The surface this antibody covered was built around the target's N-terminal segment, a stretch crowded with arginines and broken by a methionine and a tryptophan, together with the strands and loops beside it. The target was a PilZ domain-containing protein from Sphingomonadaceae, possibly just one domain of it, and the binder was an Fv made of a heavy and a light variable domain.

Target sequence: MASRWRRRRVCELRAEGMAQMVALRDISGSGARLDTRHPPALGAQVELRHPHAGSIIARVSEIGEGEIRISFDRQEGSVAFALGAIAADMTRD

Starting design: VH: QVQLQQSGAELARPGASVKLSCKASGYTSKFYFVSWVKQRTGQGLEWIGENLPEIDLIYHNEKFRGKATLTADKSSSTAYVQLSSLTSEDSAVYFCARSYQDTDSVYWGQGTLVTVSA VL: DVLMTQTPLSLPVSLGDQASISCRSSQSLLDGDGDNLLEWYLQKPGQSPKLLIYKVSNRASGVPDRFSGSGSGTDFTLKISRVEAEDLGVYYCFQDARDPDTFGGGTKLEIK

A model of the two together, with the target as the first chain:
Amino acid sequence: MASRWRRRRVCELRAEGMAQMVALRDISGSGARLDTRHPPALGAQVELRHPHAGSIIARVSEIGEGEIRISFDRQEGSVAFALGAIAADMTRD
Amino acid sequence: QVQLQQSGAELARPGASVKLSCKASGYTSKFYFVSWVKQRTGQGLEWIGENLPEIDLIYHNEKFRGKATLTADKSSSTAYVQLSSLTSEDSAVYFCARSYQDTDSVYWGQGTLVTVSA
Amino acid sequence: DVLMTQTPLSLPVSLGDQASISCRSSQSLLDGDGDNLLEWYLQKPGQSPKLLIYKVSNRASGVPDRFSGSGSGTDFTLKISRVEAEDLGVYYCFQDARDPDTFGGGTKLEIK
């Protein structure tokens, strides 16, 4: 219960001029899993905005029931973004 | 401080439904989880599920899918669990708990006793 | 589902004793970030549960430093260095690393 926000941090996901709030389930240097009721299209370019780690461009790589995966590709800074998000979500303050 | 007030005890017949409430007061943010926990008399704790009302996401324990329906009213800061098709196995104390995105604290309601008897 | 097995089921102590409670999970509680998502709760008679420890070893606000947690992966321990009367009740371990969230069966800390 206390650790919930580390698994499901609320982030903003932008696609094609529309924005939604999503729950970040996990993140790595290569991509992220997000919970949403309104998945963008497979292959869509999206921007994931983390409340404390900034933002990153990605593509929807998989759509499941209530969940999507996004890929950061080999873009510069993807590891730094992921480490920043992990660190921010791990802090007590 | 955040305080959670749960609705009063319920006495119900088998086959009926009841809807339990959990209202928060005090300083709150809009990004919070509400968890529901069941405890039968003299027994352990069991996680029913949780919701994240701001973005209308619900996470279920499959054991309680169809038994427990989680909802929320954001404007009143109130969460609900509806228990359907009641049996004696549903007799328990039901707790709500909140966790917030900006704290490491977990706030608990006082629990609601549900008694199902013929 | 992740099975959380606590031992012992009952732990009789004298006031001032050290107490040790074990929790074993059927799957690793390690998340993708390298943290173990294991919590400890105390439920005193007639009360709601209260968070004692989160992420294995972090004490919740207001929890005395005589409470400490340790462990990793699947094996976790809660220790109380000097038991006081206010520590009596049922202790539960809890995981939210895997869906669904699960509690251990509880350990009752009671006076001999």

All structures here were modelled, and computation, not experiment, decided whether a substitution strengthened binding, weakened it or left it alone. Residues are numbered sequentially along each chain, without an antibody numbering scheme, and binder residues are labelled heavy or light. Each variant was built on the current lead, initially the starting design, and compared with it.

The first variant combined heavy Q101F in CDR-H3 with light A97G in CDR-L3. Heavy Gln101 had rested against target Trp5 and Arg9, while light Ala97 only grazed target Arg7. The pair was computed to be unfavorable, and was dropped. No reliable binding arrangement emerged, so there were no new contacts to inspect. Either a bulky ring or a more flexible glycine could have unsettled its loop.

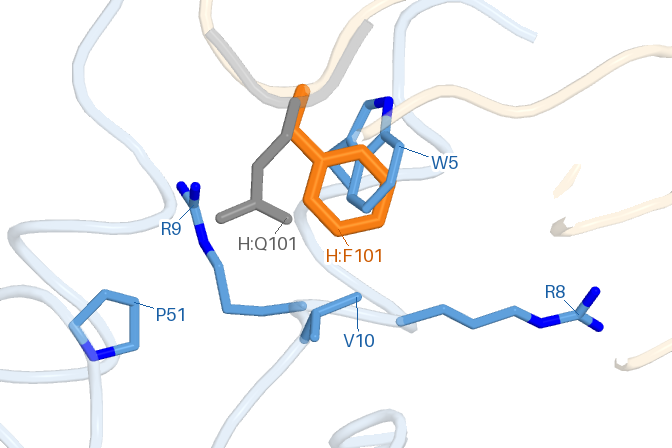
Heavy Q101F laid onto the earlier design's pose near target Trp5, Arg9 and Val10, with the old side chain in gray, the new one in orange and target residues in blue. In every panel, a dashed line is a polar contact in that particular model; the text goes by what most predictions agree on, which may be fewer bonds.

Heavy Y100D/Q101F changed neighboring positions in CDR-H3. Heavy Tyr100 had hydrogen-bonded through its backbone to target Trp5, which heavy Gln101 also touched, along with Arg9. This too was computed to be unfavorable, and the model could not place the antibody with confidence. An aspartate might seem a natural partner for an arginine-rich target, but this pairing left its own effect unknown.

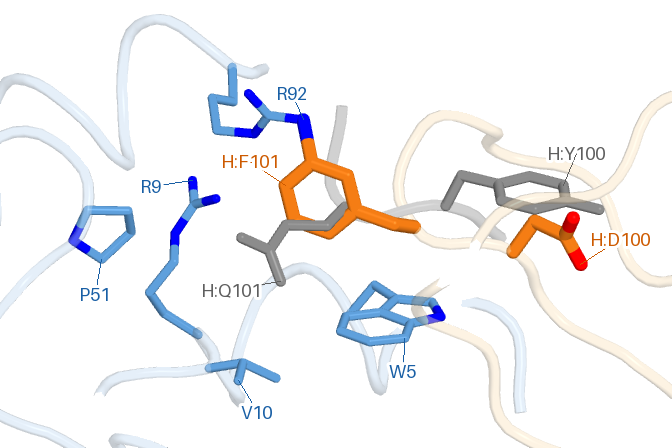
Heavy Y100D/Q101F with target Trp5, Arg9, Val10 and Arg92.

Next came heavy L57I with light D33N. In CDR-H2, heavy Leu57 had lain against target Asp35 and Arg37; in CDR-L1, light Asp33 had brushed target Arg6, Ile86 and Met90. The combination was computed to be favorable and became the current lead. Heavy Ile57 sat against target Thr36 and Arg37, while light Asn33 stayed at the fringe, near Arg6 and Ile86. Elsewhere, heavy Phe31 reached target Met21 and heavy Asp102 formed a salt bridge with Arg92, while target Arg8 traded a salt bridge with heavy Glu50 for a hydrogen bond with heavy Tyr59. A better fit for the branched isoleucine and the removal of a charge near hydrophobic residues were both plausible reasons, but neither substitution was tested alone.

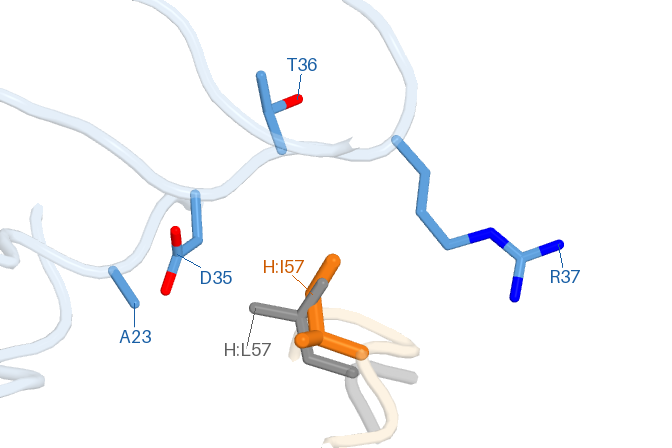
Heavy L57I beside target Asp35, Thr36 and Arg37.

Light N33L then replaced the new asparagine, which had only skimmed target Arg6 and Ile86. The substitution was computed to be neutral, so the current lead kept asparagine. The leucine did settle against target Ile86, and heavy Asp104 picked up a hydrogen bond to Trp5. Apparently, a little more hydrophobic contact at this edge counted for little.

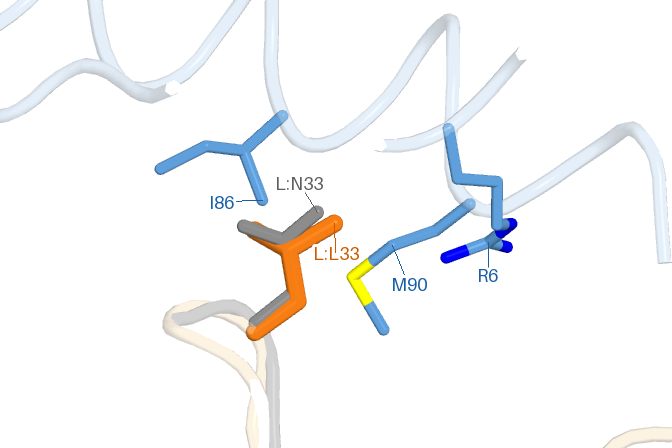
Light N33L with target Arg6, Ile86 and Met90.

Heavy Q101F/D102E returned to CDR-H3, where heavy Gln101 lay on target Trp5 and Arg9 and heavy Asp102 formed salt bridges with Arg9 and Arg92. The result was computed to be strongly unfavorable, with no dependable model of the complex. Glutamate keeps the negative charge but carries it one carbon farther out. That might have disturbed the salt bridges, though the phenylalanine could equally have been responsible.

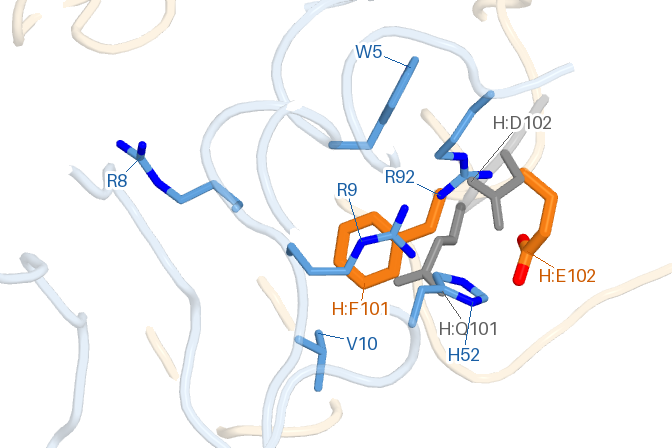
Heavy Q101F/D102E among target Trp5, Arg9, Val10 and Arg92.

Light D99A swapped a CDR-L3 aspartate that had been salt-bridged to target Arg4, Arg7 and Arg8. The change was computed to be unfavorable and was set aside. Alanine made no lasting contact with the target, and the bridge from heavy Asp102 to target Arg92 also disappeared. The likely lesson was that closely grouped arginines benefit from a negative partner, which a methyl group cannot supply.

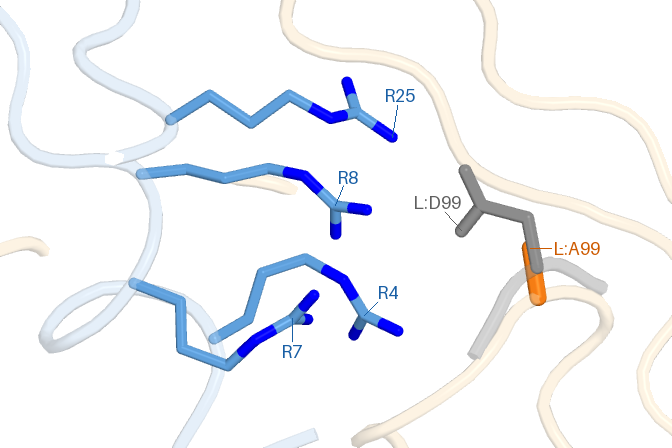
Light D99A facing target Arg4, Arg7, Arg8 and Arg25.

In heavy S99R, the residue replaced was a CDR-H3 serine that hydrogen-bonded to the backbone of target Met1. Arginine here was computed to be strongly unfavorable, and the antibody no longer had a well-defined position on the target. A long, positive side chain probably found too little room beside the target's N-terminus, in surroundings already rich in positive charge.

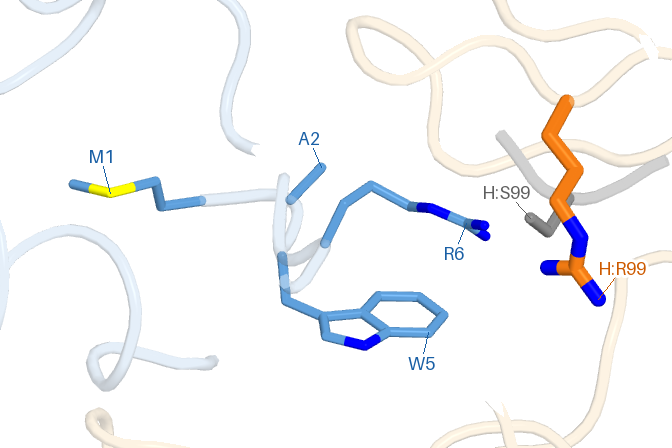
Heavy S99R near target Met1, Ala2, Trp5 and Arg6.

Light F94K altered another neighbor of target Met1, a CDR-L3 phenylalanine that had pressed against it. This variant was computed to be unfavorable. The binding arrangement shifted, leaving the lysine close to the like charge of target Arg4. Some contacts formed, including a salt bridge from heavy Glu50 to target Arg8, but heavy Phe33 lost Arg4 and Arg8, and heavy Ser35 lost Met1. Putting a charge in the methionine's hydrophobic lining seems to have dislodged the surrounding segment.

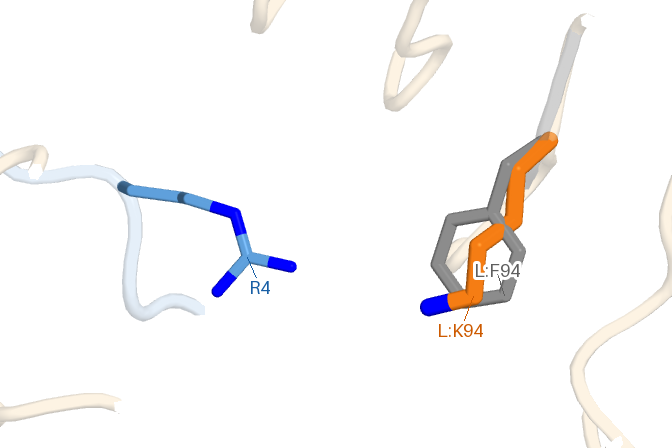
Light F94K and target Arg4, with the old binder laid onto the new pose.

Heavy F33L was then paired with light D99F. Heavy Phe33, in CDR-H1, had touched target Arg4, Trp5 and Arg8, and light Asp99 had paired with Arg4, Arg7 and Arg8. Together they were computed to be unfavorable, and the current lead stood. The leucine kept only target Trp5, and the new phenylalanine leaned on Arg4 without replacing the salt bridges. Light Asp35 gained a bridge to target Arg7, but heavy Asp102 lost its bridge to Arg92. Losing the acid fitted the earlier alanine result, although the smaller side chain at heavy position 33 may also have contributed.

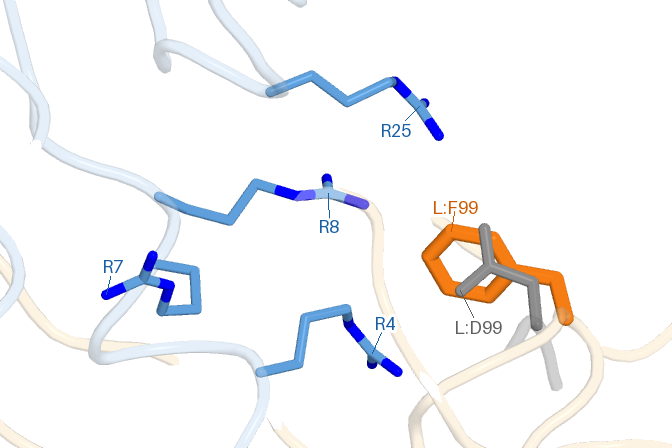
Light D99F with target Arg4, Arg7, Arg8 and Arg25.

Heavy Q101F was also tried by itself, replacing the glutamine that lay against target Trp5 and Arg9. Alone, it was computed to be strongly unfavorable, again without a trustworthy complex. This substitution was therefore sufficient to cause a setback, and the earlier results said little about its partners. A slender, flexible, polar side chain probably fitted this spot in a way that a rigid ring could not.

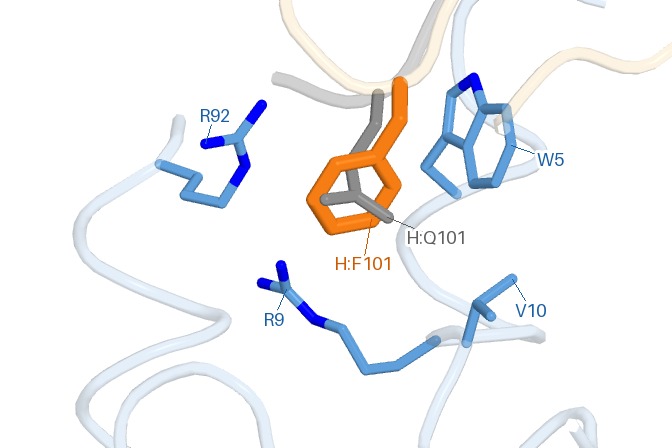
Heavy Q101F on its own beside target Trp5, Arg9, Val10 and Arg92.

Heavy I55L/Q101F combined that same replacement with one in CDR-H2, where heavy Ile55 had covered target Met21, Val22 and Ala23. The calculation found the pair strongly unfavorable and gave no settled binding arrangement. Since the phenylalanine had done as much alone, the merits of leucine at heavy position 55 remained open.

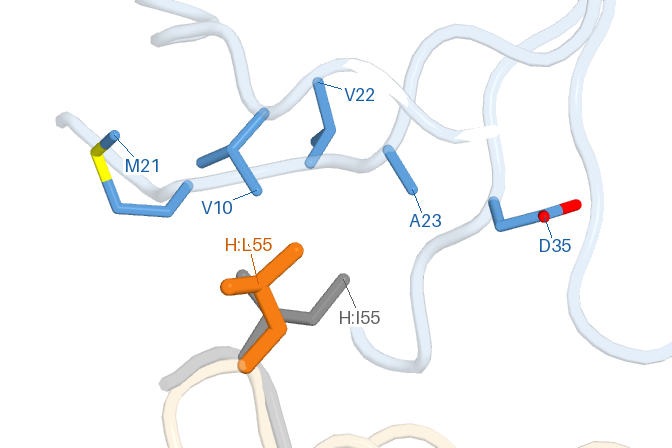
Heavy I55L next to target Met21, Val22 and Ala23.

Heavy L52E put an acid in place of the CDR-H2 leucine that touched target Val10. It was computed to be strongly unfavorable, and no convincing complex was obtained. Despite the target's many arginines, this position faced a nonpolar side chain. A glutamate there would probably have given up its surrounding water with too little in return.

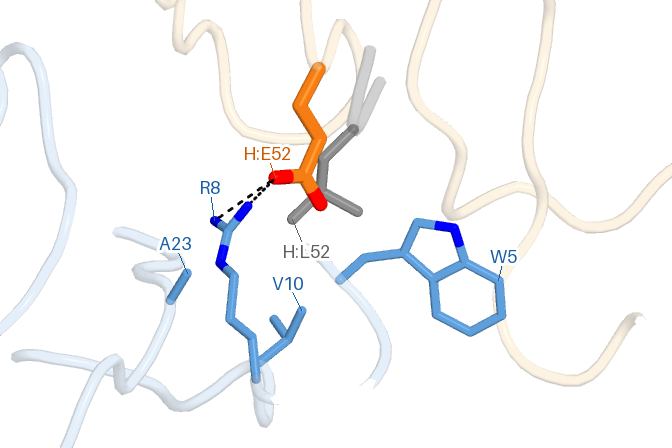
Heavy L52E with target Trp5, Arg8, Val10 and Ala23.

Heavy F33Y added a hydroxyl to the ring that sat against target Arg4, Trp5 and Arg8. This was computed to be strongly favorable, and the variant became the current lead. Tyrosine kept those contacts and added a hydrogen bond to the backbone of Arg8. Nearby, heavy Glu54 reached target Met21 and heavy Ile57 reached Asp35, although heavy Tyr59 gave up its hydrogen bond to Arg8 and light Glu39 let go of Met1. The gain most likely came from preserving the aromatic surface while anchoring it to the target's main chain.

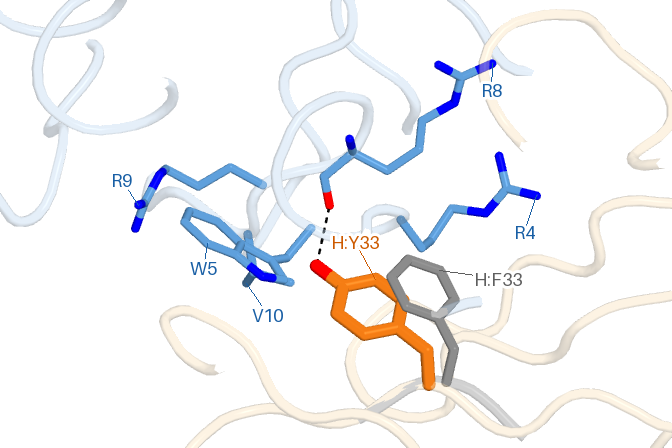
Heavy F33Y among target Arg4, Trp5 and Arg8.

The following variant joined heavy E50Y to light N33F. Heavy Glu50, in CDR-H2, had rested against target Arg4 and formed a salt bridge with it, and light Asn33 by now lay on target Ile86. These substitutions were computed to be strongly unfavorable and left the antibody's placement uncertain. Because light position 33 had tolerated leucine, the lost salt bridge was the likelier cause, but the larger phenylalanine could not be ruled out.

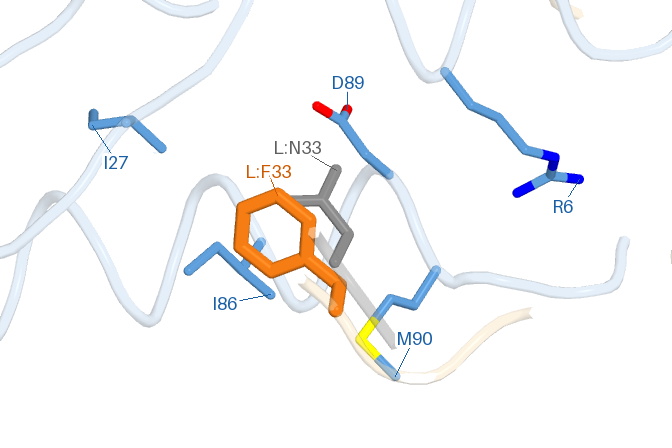
Light N33F laid onto the earlier design's pose near target Arg6, Ile86 and Met90.

Heavy V106I added one carbon to a CDR-H3 side chain in contact with target Met1 and Ala2. The change was computed to be favorable and was carried forward in the current lead. Isoleucine touched the same residues, while heavy Trp47 gained contact with target Met1, heavy Ser99 with Ala2 and heavy Ile55 with Asp35. A few contacts faded, including that of light Leu37 with target Ser3. The extra bulk plausibly filled the pocket around the N-terminus more snugly without changing its chemistry.

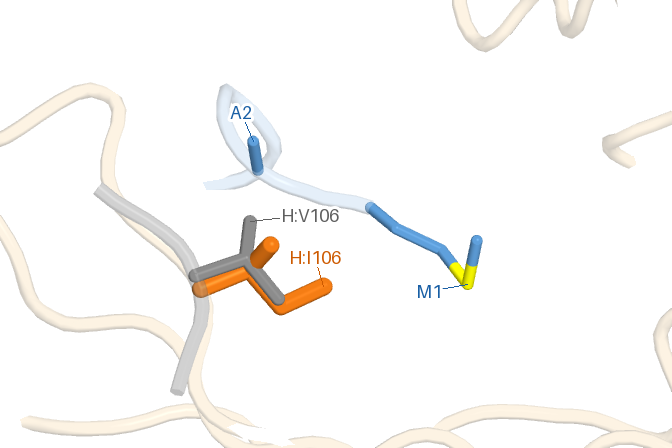
Heavy V106I against target Met1 and Ala2.

Light E39K reversed the charge of a CDR-L1 glutamate that touched target Ala2 and hydrogen-bonded to the backbone of Ala2 and Ser3. The reversal was computed to be strongly unfavorable. Lysine found no stable partner on the target, and the complex rearranged: heavy Tyr33 lost target Arg4 and Trp5, and heavy Ser35 lost Met1, though heavy Glu50 gained a bridge to Arg8. A carboxylate can accept hydrogen bonds from backbone amides and lysine cannot, which probably explains why the segment slipped.

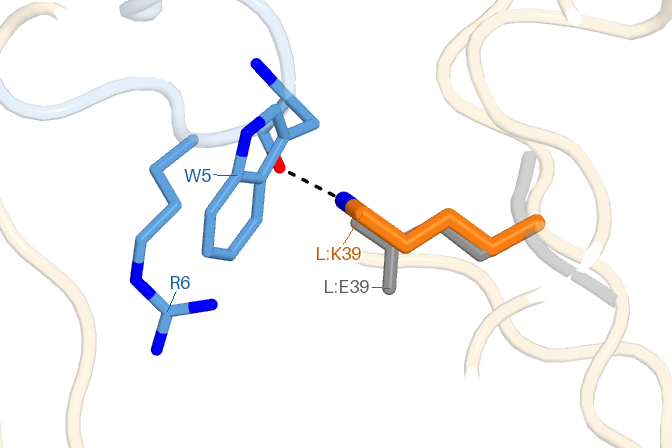
Light E39K with target Trp5 and Arg6, the old binder laid onto the new pose.

Heavy D102I exchanged the CDR-H3 aspartate, then salt-bridged to target Arg9, for a hydrophobic residue. This was computed to be strongly unfavorable, leaving the current lead in place. Isoleucine held no consistent contact with the target, and heavy Tyr33, Glu54 and Ile55 lost touch with target Arg8, Met21 and Asp35, respectively. The salt bridge appears to have helped position the interface well beyond its own loop.

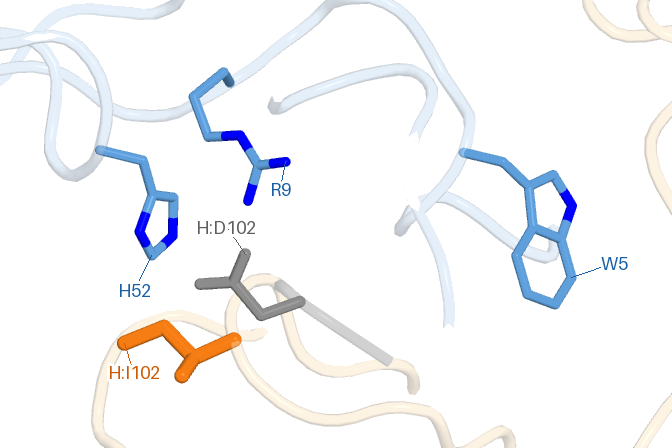
Heavy D102I near target Trp5, Arg9 and His52.

The best design overall carried heavy F33Y/L57I/V106I and light D33N. Relative to the starting design, this set was computed to be strongly favorable, and its interface was modelled with confidence.

Final design: VH: QVQLQQSGAELARPGASVKLSCKASGYTSKFYYVSWVKQRTGQGLEWIGENLPEIDIIYHNEKFRGKATLTADKSSSTAYVQLSSLTSEDSAVYFCARSYQDTDSIYWGQGTLVTVSA VL: DVLMTQTPLSLPVSLGDQASISCRSSQSLLDGNGDNLLEWYLQKPGQSPKLLIYKVSNRASGVPDRFSGSGSGTDFTLKISRVEAEDLGVYYCFQDARDPDTFGGGTKLEIK

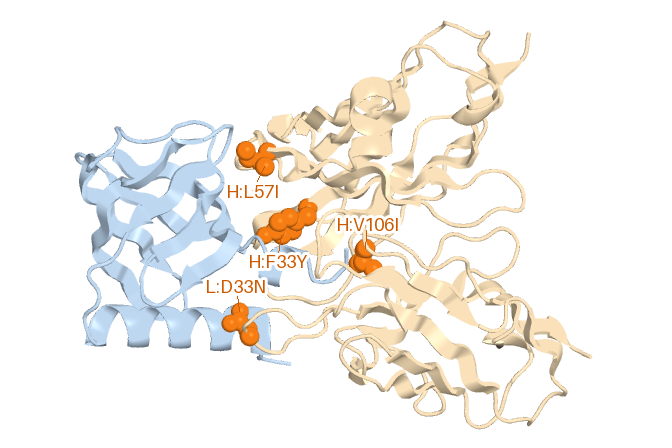
The whole final complex, with the target in pale blue, the binder in pale orange and the side chains that differ from the start as orange spheres.

For this target, the predictions favored a close, largely hydrophobic pocket around its N-terminus. Light Phe94 and heavy Ile106 lined the space for target Met1, a small serine suited heavy position 99, and light Glu39 held the backbone just beyond. Along the arginine-rich stretch, they favored acids at light position 99 and heavy position 102, and probably at heavy position 50. Tyrosine at heavy position 33 offered both a ring and a backbone hydrogen bond, while glutamine suited heavy position 101 beside target Trp5 and Arg9. Heavy Leu52 gave target Val10 a nonpolar partner, and isoleucines at heavy positions 55 and 57 covered the adjoining surface, though their individual value was not established.

The predictions argued against positive charges near the target's N-terminus, against removing the acids that met its arginines, against an acid facing its Val10, and against phenylalanine at heavy position 101. The changes they rewarded were small ones that kept the main contacts and refined the fit.